# Fitting a nanobody to a helix-and-loop site on TerB

This site on the tellurite resistance protein TerB, from Cytophagales, poses a mixed chemical problem. Its helices display greasy side chains among glutamates and lysines, and a short loop nearby offers backbone groups for hydrogen bonding. A binder has to cover the nonpolar surface without stranding the charges around it.

The target sequence, possibly one domain of the protein: MDSTTKKALLLLKSLIFHYHGLDEEEREMLEKTADSIQAKDEMEWANNFIAEDYLSAFKRSRQFLSKVFIRMNESDRVKYLMEVWEETHKKGYVTEMETTAILTLSKDWQVEKKFLERVKD

The starting nanobody: QVQLVETGGGLVQPGGSLRLSCAASGFSFIILYTGWARQVPGKGLEWVSYISLGGKTYYQDSVKGRFTISRDNAKSTVYLQMNSLKPEDTAVYYCATRYIDTDDVTLRISWGQGTQVTVSS

A model of the two together, with the target as the first chain:
């Protein structure tokens, strides 16, 4: 897995988790993900990417993530969206910001219908 | 679009009980959560209780222990069991749902027509 893909995976999770504030469980999951793919530097990069300007972070993240994820096959794009969806919605509360963000990314990555089919399952 | 129909309102004495029902119908949607809001005379609209896609329930502090929200997926219906009713529970109760419109992949809200609950001697 190249460094750009590692950056994209960590940026996706970090961006979505920041809407709740980064709780201990989410922090541990990010660190475990980074360790498993040897991406400690990429995790730091993702954190700095968001912190550089919180107001533009979502817009800048959309551009970066789209360039990387559109090159993946459709099933992988849907898989990674489902991972952040499940984490956000398994806690039993609904946040409009995370949901809207994930739906927006699904459109950016051209998998919105396939993603919704999996959400219904 | 989602259509919601409430039933079960009425006049009840203090200490009594009522069961509100909210039946959902329509096409091209994924429901994220369904719940109840109430319009107390002379006050704004306030959330009372909701149940999420995962089945997690939430209650306003003033109704905890007295009200119970539940869902019957086979009937596409959400219930609010209201026990130990007090005069301050007098309100119009609206069912509401947050859902994804699967045609344009957007987050929307739909409201029922409201049902009157009156708690009086």
């Amino acid at each position: 897995m190249d460094s750009t893909t590692k950056k994209a995976l960590l940026l996706l999770k970090s961006l979505i988790f920041h809407y709740h504030g980064l709780d201990e469980e989410e922090r541990e999951m990010l660190e475990k993900t980074a360790d498993s793919i040897q991406a400690k530097d990429e995790m730091e990069w993702a954190n700095n990417f968001i912190a550089e300007d919180y107001l533009s972070a979502f817009k800048r993240s959309r551009q970066f993530l789209s360039k990387v994820f559109i090159r993946m096959n459709e099933s992988d794009r849907v898989k990674y969206l489902m991972e952040v969806w499940e984490e956000t919605h398994k806690k039993g509360y609904v946040t409009e910001m995370e949901t809207t963000a994930i739906l927006t990314l699904s459109k950016d990555w051209q998998v919105e219908k396939k993603f919704l089919e999996r959400v219904k399952d | 679009q989602v259509q919601l129909v409430e039933t079960g309102g009425g006049l009840v004495q203090p200490g009594g009980s009522l069961r509100l029902s909210c039946a959902a119908s329509g096409f091209s949607f994924i429901i994220l959560y369904t719940g109840w809001a109430r319009q107390v005379p002379g006050k704004g609209l306030e959330w009372v209780s909701y149940i999420s896609l995962g089945g997690k329930t939430y209650y306003q502090d003033s109704v905890k222990g007295r009200f119970t929200i539940s869902r019957d997926n086979a009937k596409s219906t959400v219930y609010l069991q209201m026990n130990s009713l007090k005069p301050e529970d007098t309100a119009v109760y609206y069912c509401a749902t947050r859902y994804i419109d699967t045609d344009d992949v957007t987050l929307r809200i739909s409201w029922g027509q409201g049902t009157q609950v009156t708690v009086s001697s």

All structures and outcomes here are model predictions, not experimental results. Residues are numbered sequentially along each chain, not by an antibody scheme. Each round changes the nanobody and is compared with the best design so far, initially the starting sequence.

## CDR1 and CDR3 against the target

Round 1 puts phenylalanine in place of Tyr33 in CDR1 and valine in place of Thr102 in CDR3. The tyrosine rests on the target's Val94, while the threonine touches Leu116 and hydrogen bonds to Lys113 through its own backbone. The pair comes out behind in the prediction. Both nonpolar contacts survive, but the Lys113 bond goes. Each swap removes a hydroxyl, and either could be responsible.

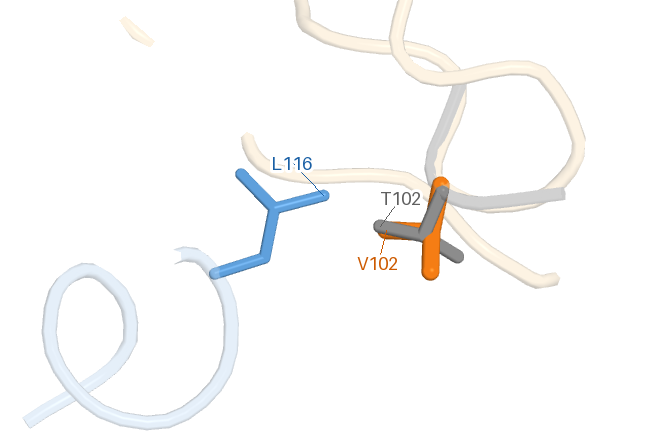
Valine in place of Thr102 near Leu116, with the old side chain gray, the new one orange and target residues blue. The close-ups each come from a single predicted structure, whose polar contacts are dashed; the text goes by what most predictions agree on, which may be fewer bonds.

Round 2 tries serine in place of Leu32, a CDR1 residue lying against the target's Trp85. The predicted loss is large, and the complex has no reliable arrangement. Serine is probably too small and polar to cover the indole ring as leucine does.

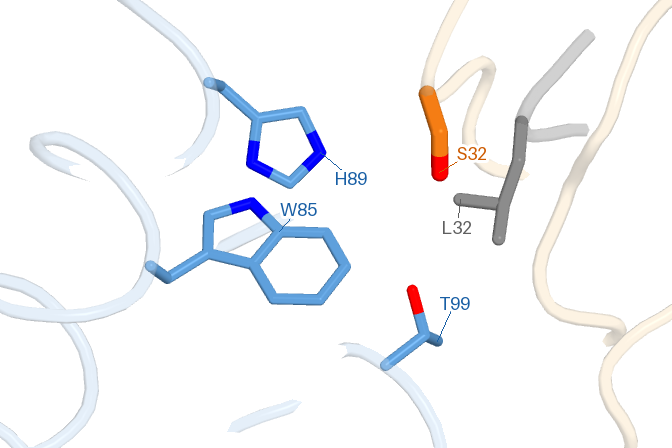
Serine in place of Leu32, with the target's Trp85, His89 and Thr99.

Round 3 makes two CDR3 swaps, alanine in place of Arg98 and arginine in place of Val105. Arg98 forms a salt bridge with the target's Glu96. Val105 nestles among Leu103, Lys107, Glu112 and Leu116, its backbone hydrogen bonded to Lys107. Predicted affinity is far lower, with no trustworthy pose. Deleting an ion pair and pushing a long cation into a snug site are both plausible causes.

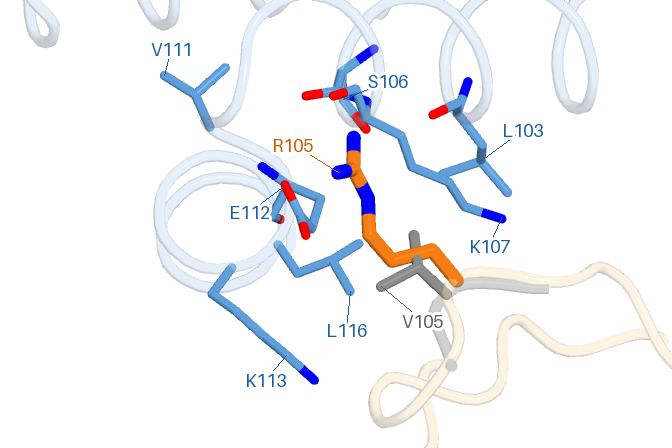
Arginine in place of Val105, laid onto the earlier pose near the target's Leu103, Lys107, Glu112 and Leu116.

Round 4 combines leucine in place of Tyr58 with tyrosine in place of Val105. Tyr58, in CDR2, lies on the target loop at Gly92 and Tyr93, and Val105 occupies the niche just described. This variant falls far behind in the prediction, and its placement is uncertain. A ring may be too bulky at 105, though losing the aromatic surface at 58 could matter as much.

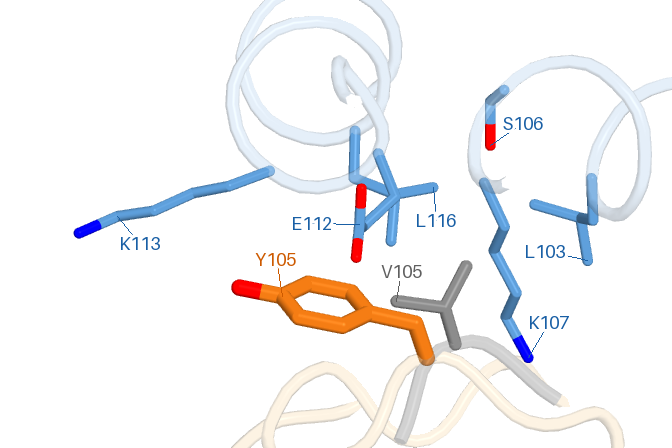
Tyrosine in place of Val105, with the target's Leu103, Lys107, Glu112 and Leu116.

## CDR2, position 33 and the end of CDR3

Round 5 introduces arginine in place of Gly54, a CDR2 position with no consistent target contact. The swap is predicted to strengthen binding and is carried forward. Arg54 forms a salt bridge with the target's Glu86, while the binder's Ile30 loses touch with Val119. The long, positive side chain seems to reach a carboxylate that glycine leaves unused.

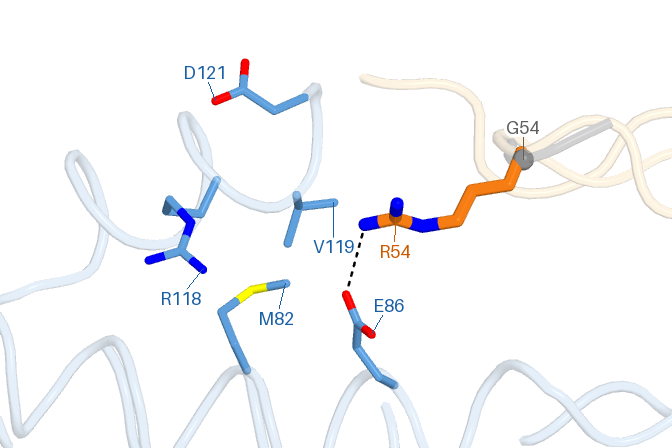
Arginine in place of Gly54 near the target's Glu86 and Asp121, with the old binder laid onto the new pose.

Round 6 tests glycine in place of Tyr33, whose ring now leans on the target's His89. The result is a predicted loss. Gly33 makes no lasting contact, and CDR2 shifts its hold: Ser52 and Lys56 meet the target's Gly92, Ser52 hydrogen bonds to its backbone, and Lys56 gives up a bond to the backbone of Lys90. In this setting, the new contacts apparently do not repay what is lost.

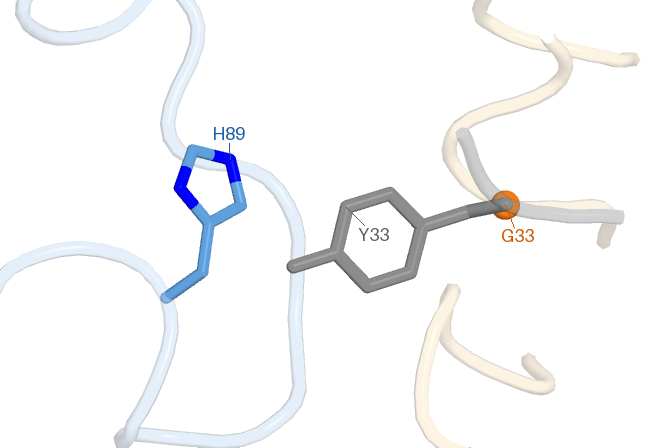
Glycine in place of Tyr33, beside the target's His89.

Round 7 places glutamate in place of Ile109, a CDR3 residue that makes no regular contact with TerB. Predicted affinity is higher, so Glu109 joins Arg54 in the best design so far. The glutamate does not engage the target either, although Arg54 gains a hydrogen bond to the backbone of the target's Asp121. Any effect is presumably indirect, and the contacts do not explain it.

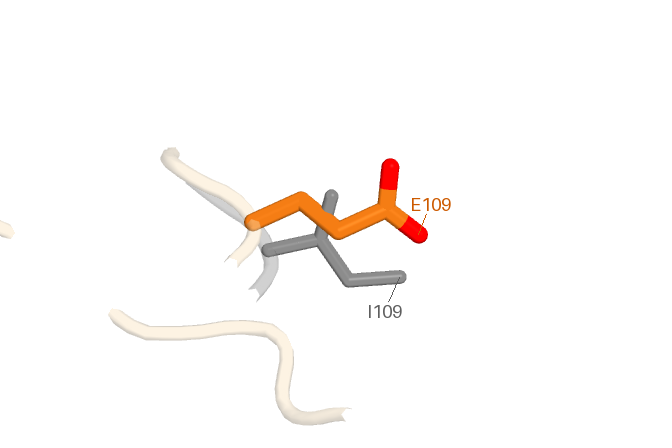
Glutamate in place of Ile109, with no target residue close enough to draw.

Round 8 moves next door, with lysine in place of Arg108, which also stays clear of the target. The prediction is essentially unchanged, and the swap is not kept. Lysine preserves the charge and likewise finds no partner on TerB.

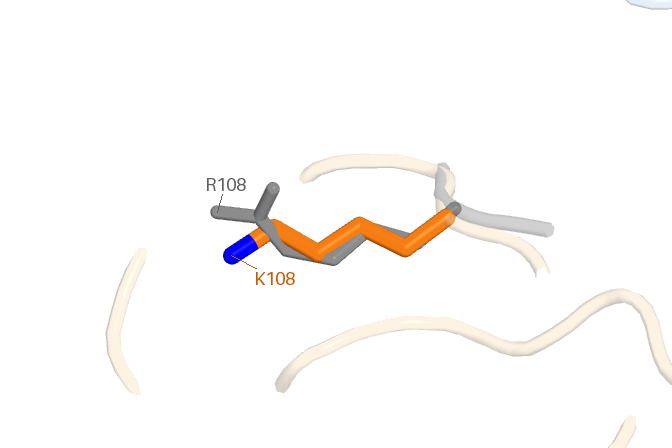
Lysine in place of Arg108, with no target residue within drawing range.

Round 9 returns to glycine in place of Tyr33, now with Glu109 present. Here the tyrosine both touches the target's His89 and hydrogen bonds to it. The swap is predicted to weaken binding. Gly33 has no steady partner, and although Ser52 gains a bond to the backbone of the target's Gly92, Tyr50 and Tyr58 lose their contacts there. Arg54 also loses its Asp121 bond. Removing the ring seems to unsettle CDR2 as it stands.

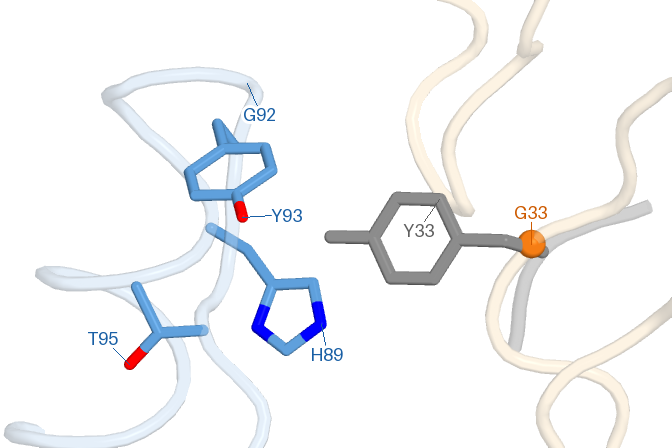
Glycine in place of Tyr33, with the target's His89, Gly92, Tyr93 and Thr95.

Round 10 pairs isoleucine in place of Lys56 with lysine in place of Arg108. Lys56 only grazes the target's Lys90, and Arg108 has no target contact. The pair comes out about level in the prediction and is set aside. Ile56 settles against Lys90, Lys108 remains unengaged, and the bond from Arg54 to Asp121 disappears. The small gain in packing may be offset by that loss.

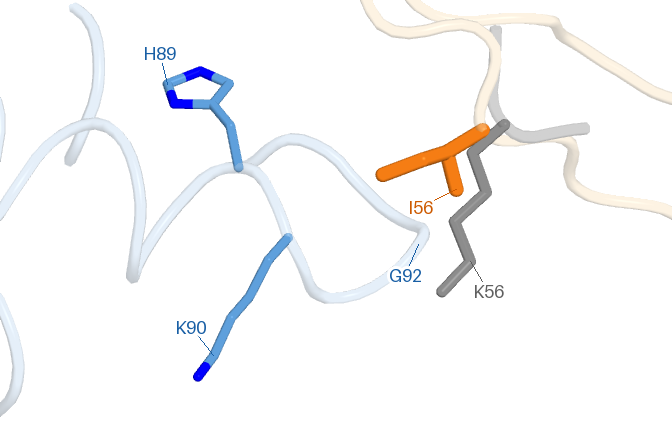
Isoleucine in place of Lys56, near the target's His89, Lys90 and Gly92.

## The helical face and its polar borders

Round 11 uses valine in place of Ile30 and isoleucine in place of Tyr50. Ile30, in CDR1, touches the target's Leu116 and Lys120. Tyr50, in CDR2, rests on Gly92 and hydrogen bonds to its backbone. A large predicted loss follows. Val30 keeps only Lys120, and Ile50 no longer engages the target. Both replacements appear too short for the original contacts, but their shares of the loss cannot be separated.

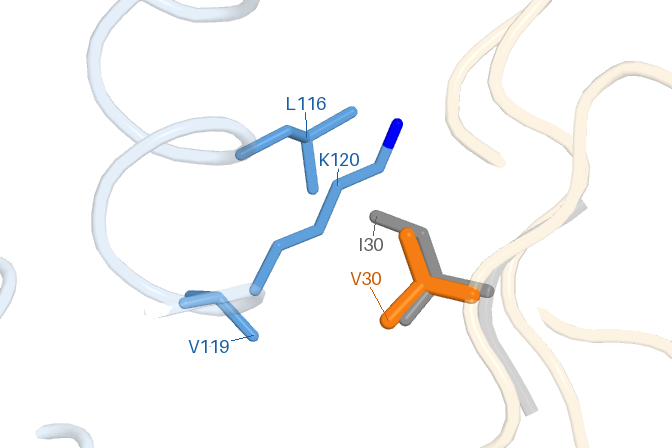
Valine in place of Ile30, with the target's Leu116, Val119 and Lys120.

Round 12 tries asparagine in place of Asp103, a CDR3 residue that just brushes the target's Lys113. Predicted affinity holds about steady, and the swap is not adopted. Asn103 has no persistent contact, while the binder's Lys56 takes over from Tyr58 against Gly92. The negative charge at 103 evidently contributes little, despite the nearby lysine.

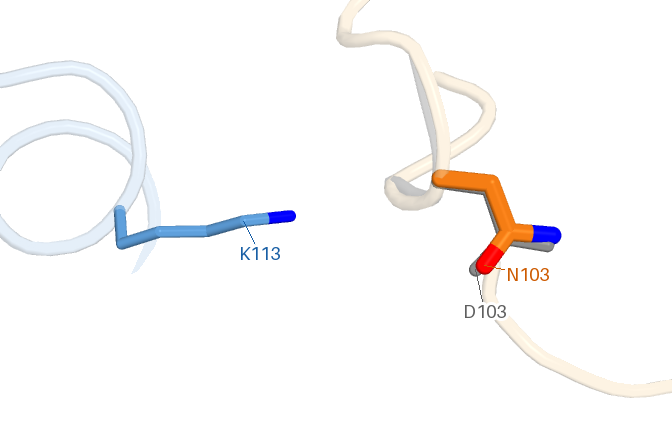
Asparagine in place of Asp103, near the target's Lys113.

Round 13 puts glutamine in place of Leu107, which sits in CDR3 against the target's Glu96 and Thr99. It comes out behind in the prediction. Yet Gln107 keeps both contacts and adds hydrogen bonds to Thr100 and the backbone of Glu96. Elsewhere, the binder's Tyr33 gains contacts with Tyr93 and Val94, and Tyr50 loses its Gly92 bond. A buried amide must shed water, so its new bonds may be worth less than leucine's nonpolar packing.

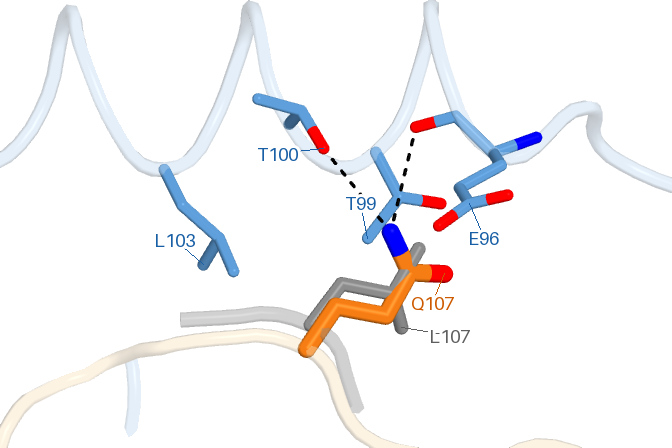
Glutamine in place of Leu107, with the target's Glu96, Thr99, Thr100 and Leu103.

Round 14 brings leucine in place of Arg54 and serine in place of Thr106. Arg54 holds the target's Glu86 and the backbone of Asp121, whereas Thr106, in CDR3, only skims Leu103 and Lys107. Predicted affinity drops sharply, and no dependable pose emerges. Leucine cannot form a salt bridge, which makes it the likelier cause, though the serine is not cleared.

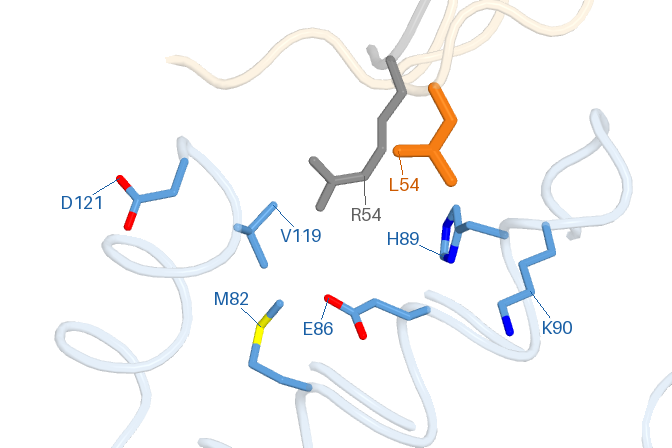
Leucine in place of Arg54, with the target's Glu86, His89, Lys90 and Asp121.

Round 15 restores glycine in place of Arg54, the partner of Glu86 and Asp121, with no other swap. This is predicted to weaken binding greatly. Gly54 reaches neither target residue, and a new bond from the binder's Tyr33 to the backbone of Val94 does not compensate. Together with round 5, this isolates the arginine's value, most likely through its salt bridge.

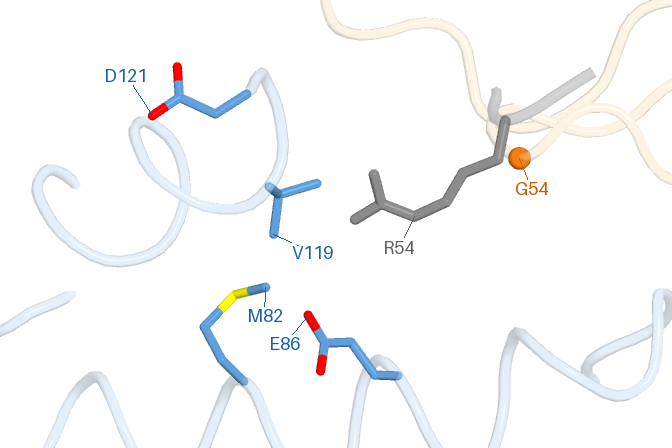
Glycine in place of Arg54, with the target's Met82, Glu86, Val119 and Asp121.

Round 16 enlarges two CDR3 residues, with phenylalanine in place of Ile100 and isoleucine in place of Val105. Both originals press on the target's Leu103 and Leu116, and Val105 also meets Lys107 and Glu112. The predicted loss is large, and the binder cannot be placed with confidence. Since both replacements are hydrophobic, crowding is a reasonable suspect. Every variant with a larger residue at 105 fares badly, but each also carries a second swap.

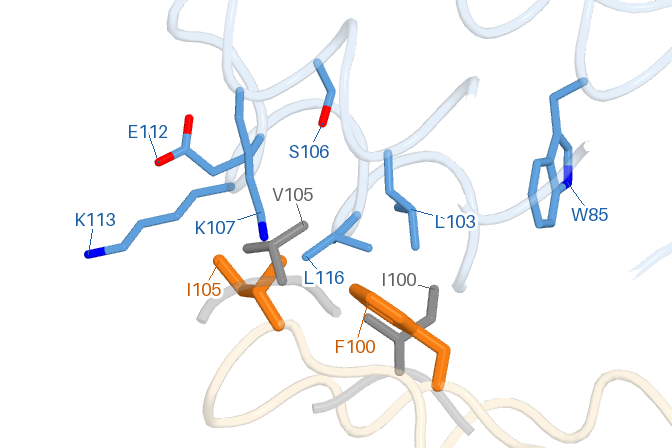
Phenylalanine in place of Ile100 and isoleucine in place of Val105, near the target's Trp85, Leu103, Lys107 and Leu116.

## Around His89 and the Gly92 loop

Round 17 tests threonine in place of Tyr33, which touches and hydrogen bonds to the target's His89. The prediction shows no real change, so tyrosine stays. Thr33 lightly contacts the target's Val94, Leu32 now packs there too, and Tyr50 loses its Gly92 bond. The His89 interaction appears replaceable when other packing makes up for it.

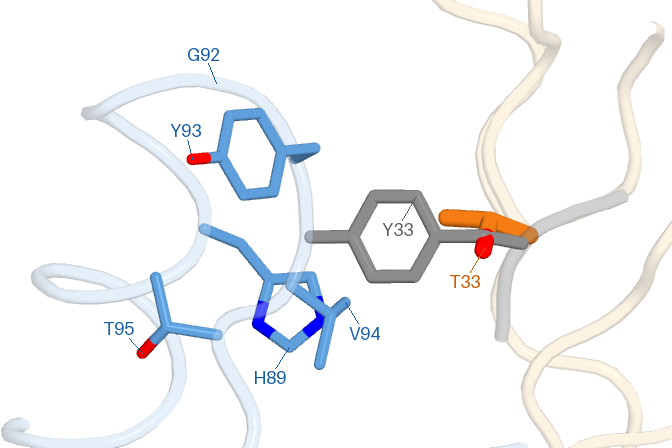
Threonine in place of Tyr33, with the target's His89, Gly92, Tyr93 and Val94.

Round 18 combines glycine in place of Tyr33 with isoleucine in place of Lys56. The tyrosine is engaged with the target's His89, and the lysine is in marginal contact with Lys90. The pair yields a predicted gain, and both swaps are kept. Gly33 has no stable contact, and Ile56 lightly touches Lys90, Lys91 and Gly92. The binder's Leu32 and Arg98 gain packing on Val94, and Ser52 on Gly92, while the Arg54 bond to Asp121 and the Tyr58 packing on Gly92 are lost.

On the same background, glycine alone is a predicted loss and isoleucine, accompanied by Lys108, is neutral, so the credit belongs to the combination. Perhaps removing the ring lets the target loop settle closer, which pays off only once lysine at 56 no longer faces the target's own lysines.

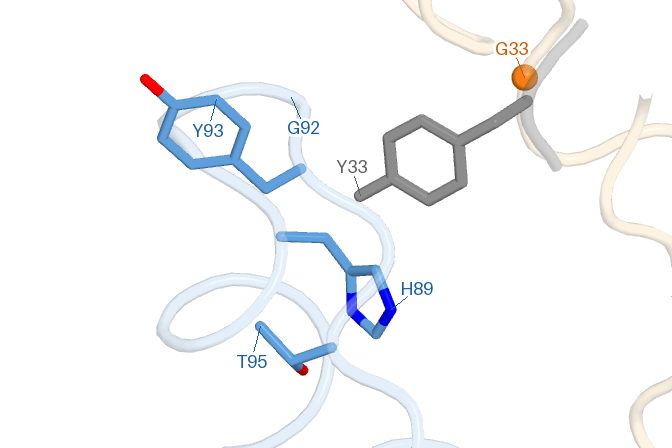
Glycine in place of Tyr33, shown with the target's His89, Gly92, Tyr93 and Thr95.

## What the site asks of a binder

The best design overall comes from round 18 and carries Gly33, Arg54, Ile56 and Glu109. Its predicted affinity is far higher than that of the starting nanobody, and its interface is modelled with confidence.

Its sequence: QVQLVETGGGLVQPGGSLRLSCAASGFSFIILGTGWARQVPGKGLEWVSYISLRGITYYQDSVKGRFTISRDNAKSTVYLQMNSLKPEDTAVYYCATRYIDTDDVTLRESWGQGTQVTVSS

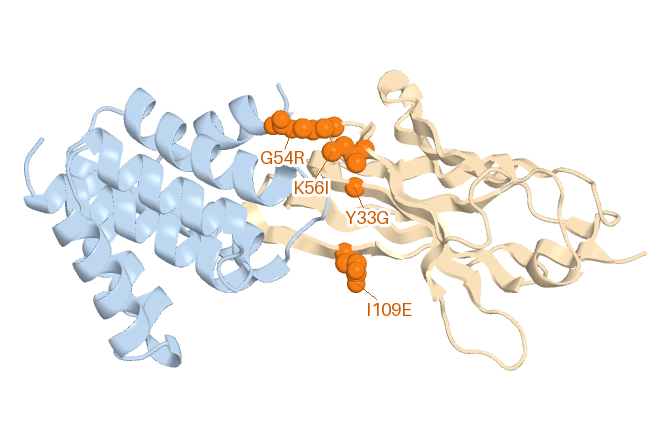
The whole final complex, with the target pale blue, the binder pale orange and side chains that differ from the start as orange spheres.

The predictions favor a closely fitted aliphatic core. The binder's Leu32 covers Trp85 and Val94, Ile100 and Val105 share Leu103 and Leu116, Ile30 meets Leu116 and Lys120, and Leu107 lies across Val94, Glu96 and Thr99. The evidence is cleanest at 32 and 107, where single polar swaps lower predicted affinity.

Around that core, the predictions favor arginines facing the target's glutamates: Arg54 with Glu86, which is tested directly, and Arg98 with Glu96, which is changed only in a pair. The binder's Tyr50 and Tyr58 hydrogen bond to the target loop's backbone at Gly92 and Lys91, and the CDR3 backbone at 104 and 105 holds Lys107. Glycine at 33 is favored only alongside isoleucine at 56, glutamate at 109 helps for unclear reasons, and binder positions 103 and 108 tolerate conservative swaps.

The predictions argue against removing Arg54, adding bulk at 100 and 105 together, or trading nonpolar packing for polar side chains, even when those bring extra hydrogen bonds.